# Designing a minibinder for a Pirellulaceae DUF3805 domain

A binder at this site has to cover hydrophobic side chains while accommodating the acidic residues and polar backbone around them. The target was a DUF3805 domain-containing protein from Pirellulaceae, and the starting design was a 92-residue helical minibinder. All structures were computed, and every binding outcome is a prediction from a modelled interface rather than a measurement.

Target sequence: MANPLKYGELHPLPFPQKATVVATYDNLGVKFSYPENWRVSEDQTNAWPRSVSVHSPTEAFWTLMIYEPGTELDALVDAVRDALSEEYTDFESVSAEQTIEGVELVGCDLSFYCLDFLVQAKIRALMLGVRPCVILCQGEDREFEELDAVFTAMMHDLVRN

Starting binder: GEEEEEEEEEEEEELREKALEEIDKKIEEVRKEEEKVNKEYQKIKPKVEEGEERGEYDEELEKEYEKVREKLKKIPFQLIHLIAMRALMKVR

Each mutant was built on and compared with the template, the best design up to that point. Replacements always refer to the binder.

## 1. K45T/F77L/L79W

K45T/F77L/L79W was predicted to impair binding. In the first helix, threonine gave up the salt bridge from K45 to target D116. In the second, L77 left target V119 and E140 for A60, F61 and Q138, while W79 packed against and hydrogen-bonded to target Y88. Binder R31 also lost its salt bridge to target E87. The lost charge pairs may have outweighed the tryptophan's gains, though no replacement was tested alone.

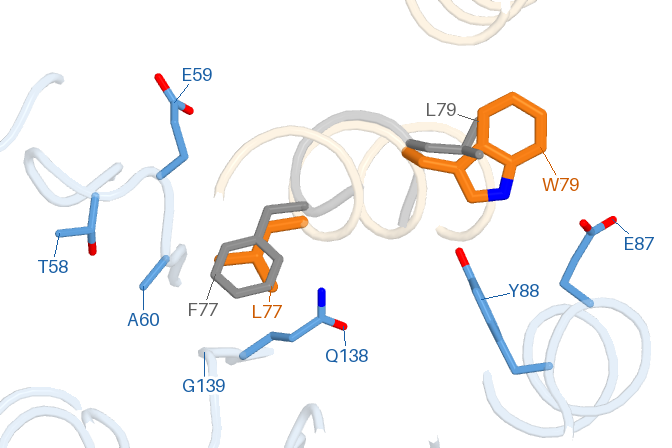
F77L and L79W near target E59, Y88 and Q138, with old side chains in gray, new ones in orange and target residues in blue. Only one of the repeated predictions is pictured each time, with dashes for its possible hydrogen bonds; the text goes by what most predictions agree on, which may be fewer bonds.

## 2. E12A/E34K/F77N

With E12A/E34K/F77N, predicted binding was essentially unchanged. Alanine removed a negative charge near target E68 but only grazed target A47, and K34 lay against target L115 as the glutamate had. N77 traded aromatic packing for hydrogen bonds to target Q138 and the T58 backbone. Binder K73 lost its salt bridge to target E140, so gains and losses may have cancelled.

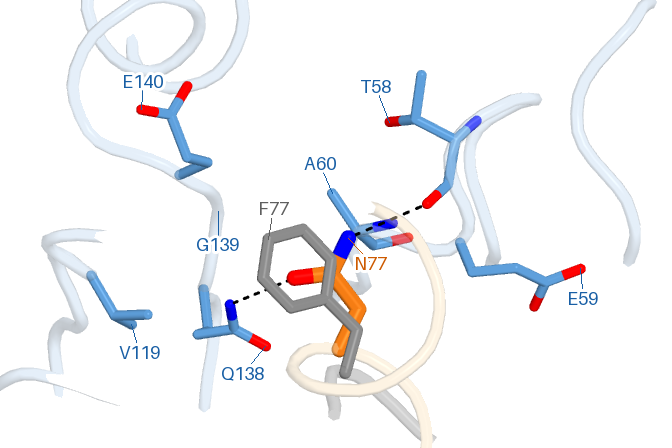
F77N beside target T58, E59 and Q138.

## 3. E12D/L15F

The modelled interface held level with E12D/L15F. The shorter aspartate made no lasting contact with the target, whereas F15 kept the leucine's contact with target A47 and reached T45. Extra bulk against this loop brought no net benefit in this pairing.

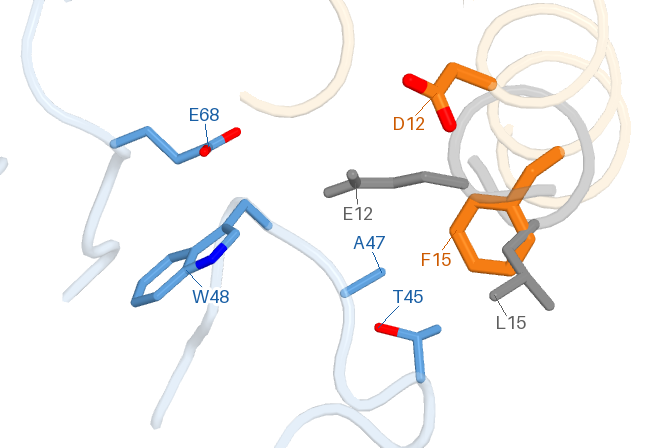
L15F and E12D near target T45, A47 and E68.

## 4. E13D/K74I/M89Y

E13D/K74I/M89Y was expected to bind about as well as the template. Position 13 stayed clear of the interface, and I74 took over the lysine's packing against target E59. Y89 settled on target P49 and M65, which methionine had only brushed, but the bridge from binder K73 to target E140 disappeared.

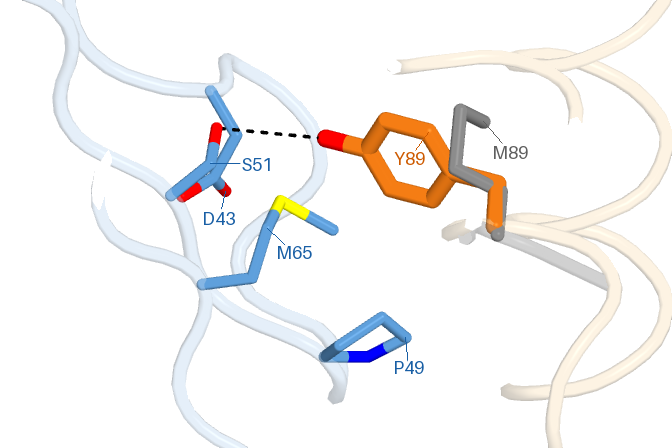
M89Y beside target P49 and M65.

## 5. R69M/A84V

R69M/A84V left predicted binding where it was. Methionine kept the contact with target F117 and shed both a salt bridge to target E140 and a like-charge approach to target R142. Valine filled space against target V80, L84 and L136, perhaps offsetting the bridges to E140 lost from binder positions 69 and 73.

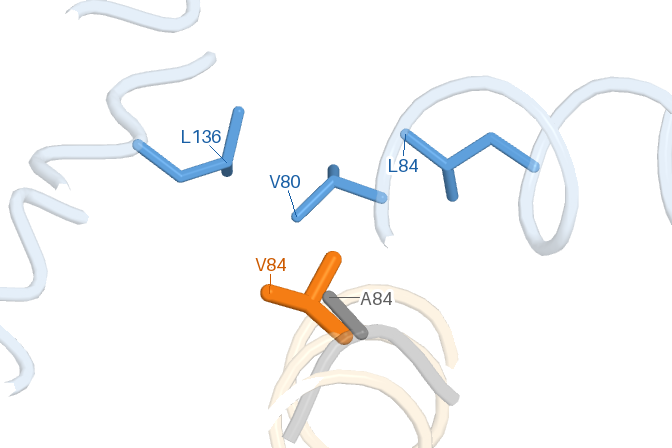
A84V among target V80, L84 and L136.

## 6. E12Q/F77N

E12Q/F77N was predicted to stabilize the complex and became the template. Glutamine removed the charge near target E68, kept the packing on target A47, and hydrogen-bonded to the backbone of target N46 and W48. N77 again bonded to target Q138 and the T58 backbone.

Neutral amides can both donate and accept hydrogen bonds, which plausibly suits these loops. Since mutant 2 also carried F77N, the different outcome pointed to Q12 in place of alanine, the absence of E34K, or both.

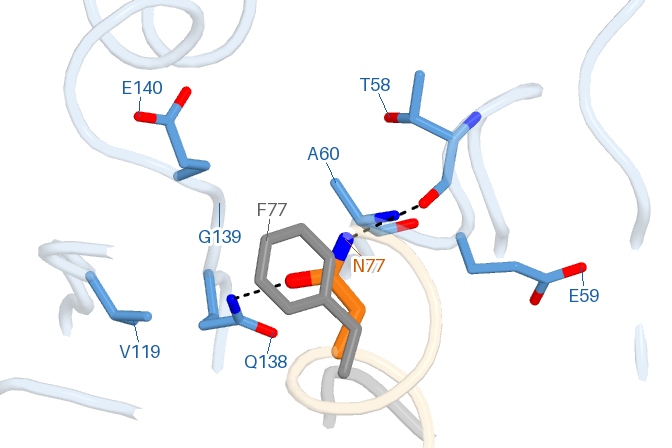
F77N with target T58, A60 and Q138.

## 7. I80V/H81L

Predicted binding was similar after I80V/H81L. Valine still touched target F61, Y88 and F112 but no longer reached C114 or V119. Leucine replaced the histidine's hydrogen bonds to target S53 and T63 with packing on T63, while staying against F61. The contacts did not explain why these losses were tolerated.

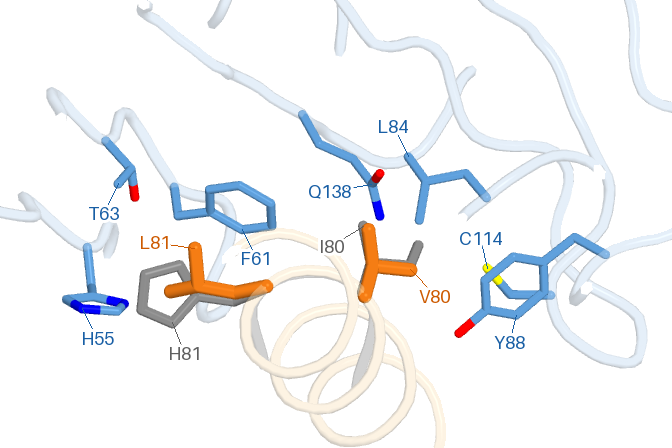
I80V and H81L near target F61, T63 and Y88.

## 8. R16K/M85L

R16K/M85L was predicted to be neutral. Lysine lost the arginine's hydrogen bond to the target W48 backbone, and L85 only skimmed target M65, where methionine had packed. Binder Q12 lost its backbone hydrogen bonds too, suggesting that bonds to this target loop were not essential.

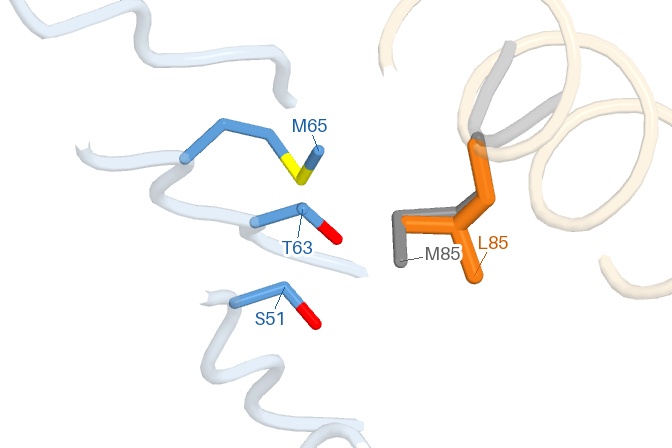
M85L near target S51, T63 and M65.

## 9. L72V/I80M

The modelled interface deteriorated with L72V/I80M. The shorter V72 retained target F117 but lost L115. M80 remained against target Y88, F112, V119 and Q138 while losing F61, L84 and C114. As valine had been tolerated at position 80, this hydrophobic patch may prefer a β-branched side chain to flexible methionine, although L72V could equally have been responsible.

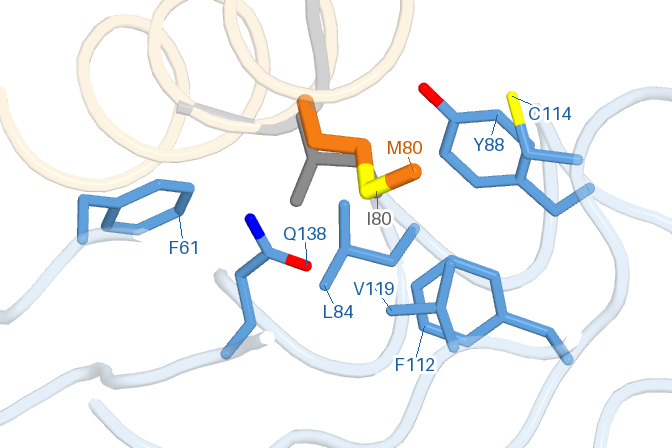
I80M among target F61, Y88, F112 and V119.

## 10. H81Q/L88D

H81Q/L88D was expected to be a weaker binder. Glutamine preserved the hydrogen bonds to target S53 and T63 and added a bond to H55. Aspartate kept the backbone hydrogen bond to target Y67 and the contact with M65, but abandoned the leucine's packing on target L76, V80 and V134. L88D was the likelier cause, since a carboxylate is costly to strip of water in nonpolar surroundings.

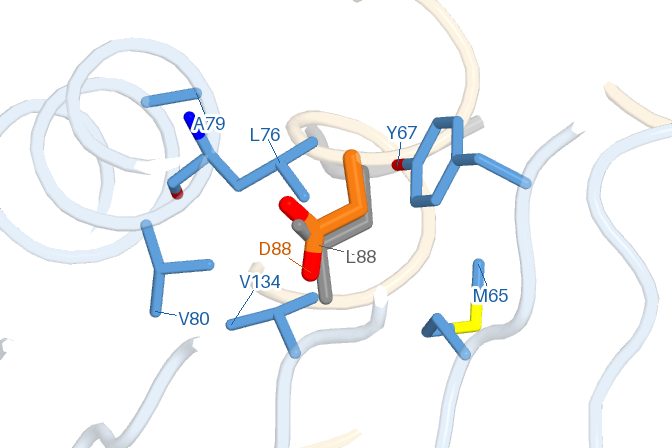
L88D near target M65, L76, V80 and V134.

## 11. E5N/Q12N/M89F

E5N/Q12N/M89F made no appreciable difference to predicted binding. Position 5 remained out of contact. The shorter amide at position 12 still bonded to the backbone of target W48, though no longer to N46. F89 packed on target P49 and M65, much as tyrosine had.

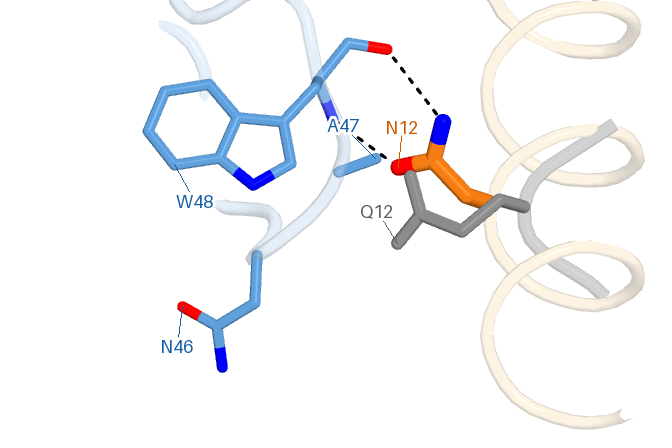
Q12N beside target N46, A47 and W48.

## 12. E34Q/P76S/Q78K

Predicted binding was stronger with E34Q/P76S/Q78K, which became the template. Q34 stayed on target L115 and K78 on target E59, while S76 only grazed the target C114 that proline had packed against. Binder R69 and K73 regained salt bridges to target E140, and binder Q42 replaced Y41 as hydrogen-bond partner to target D116.

Removing a mid-helix proline may have let the second helix sit better, and a more positive charge should suit this acidic surface. Neither effect was tested separately.

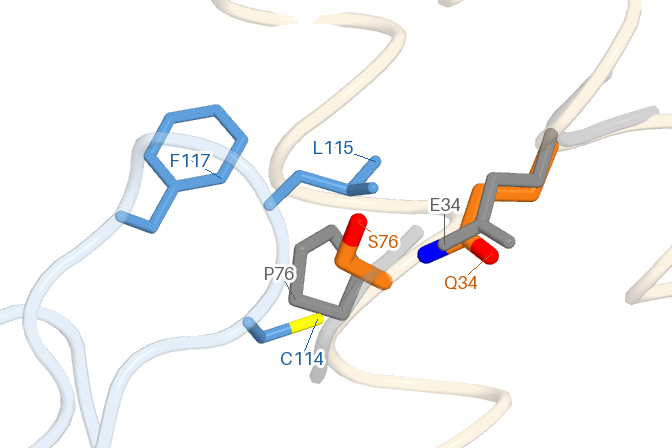
P76S and E34Q near target C114, L115 and F117.

## 13. Q12N/E28A

Q12N/E28A was expected to match the template. Asparagine reproduced the glutamine's packing on target A47 and its bond to the W48 backbone, so either amide appeared to serve. Position 28 had no persistent target contact before or after.

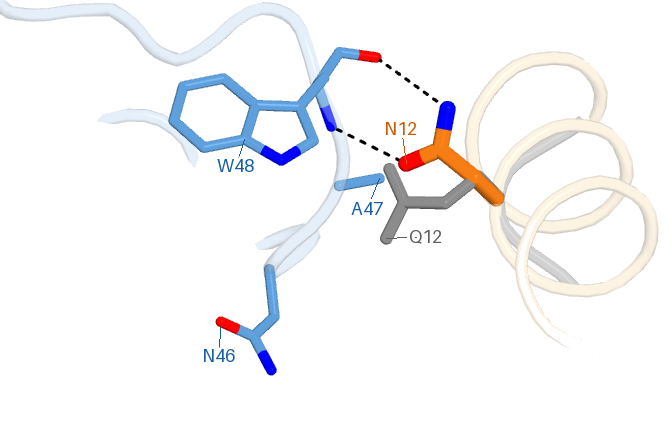
Q12N against the target loop of N46, A47 and W48.

## 14. N38F/K73L/M89F

The modelled interface neither improved nor deteriorated with N38F/K73L/M89F. F38 lay on target L115, as asparagine had. L73 kept the lysine's packing on target T58, F117 and E140 but could not form its salt bridges to E140 and E143. New packing of F89 on target D43, P49 and M65 may have compensated.

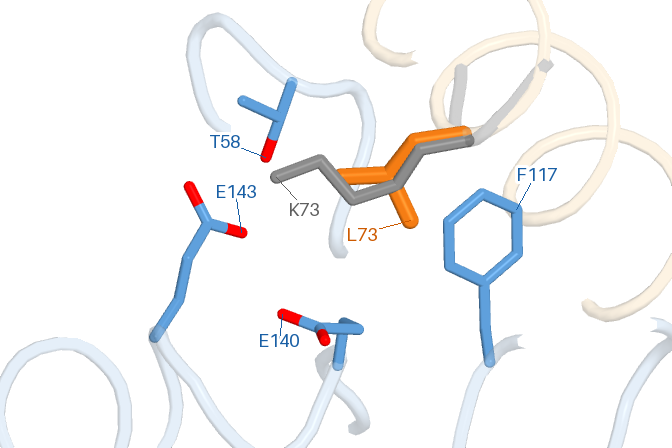
K73L near target T58, F117, E140 and E143.

## 15. P46A/K73L/M89F

For P46A/K73L/M89F, predicted binding was again about the same. Position 46 lay away from the target. L73 forfeited the salt bridges and this time the contact with target T58, while F89 repeated its packing. The template was retained.

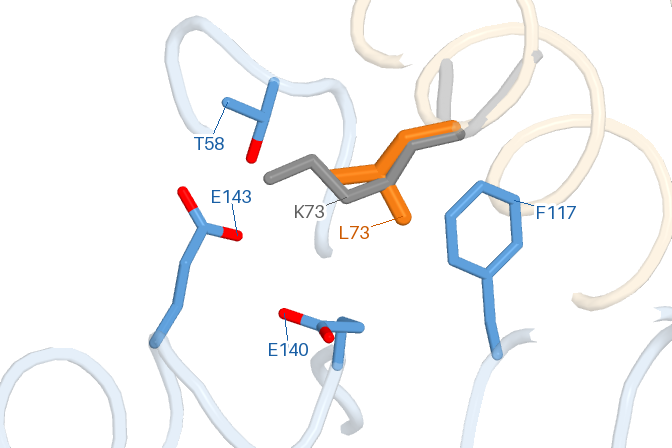
K73L with target F117, E140 and E143.

## What the predictions favor

The best design was mutant 12, which carried E12Q/E34Q/P76S/F77N/Q78K relative to the start. It had a confidently modelled interface and stronger predicted binding than the starting design.

Final binder: GEEEEEEEEEEQEELREKALEEIDKKIEEVRKEQEKVNKEYQKIKPKVEEGEERGEYDEELEKEYEKVREKLKKISNKLIHLIAMRALMKVR

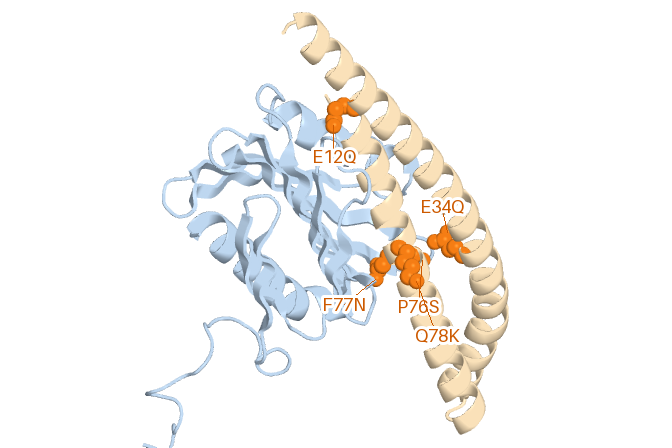
The final complex, with the target in pale blue, the binder in pale orange and side chains that differ from the start as orange spheres.

The predictions favored a hydrophobic anchor along the binder's second helix: leucine at 72 against target L115 and F117, isoleucine or valine at 80 against target F61, Y88 and F112, and leucine at 88 against target L76, V80 and V134. Position 81 accepted either histidine or leucine.

Around this anchor, they favored neutral amides at binder positions 12 and 77, facing target loop backbone, and the combination of Q34, S76 and K78. Basic binder residues R31, K45, R69 and K73 paired with the target's acidic rim, although R69 and K73 could be exchanged for hydrophobic residues alongside other replacements. Aromatics at binder positions 15, 38 and 89 brought no net predicted gain.

The changes to avoid, each seen only in combination, were a charge at binder position 88, a shorter residue at 72 together with methionine at 80, and loss of K45 together with F77L/L79W.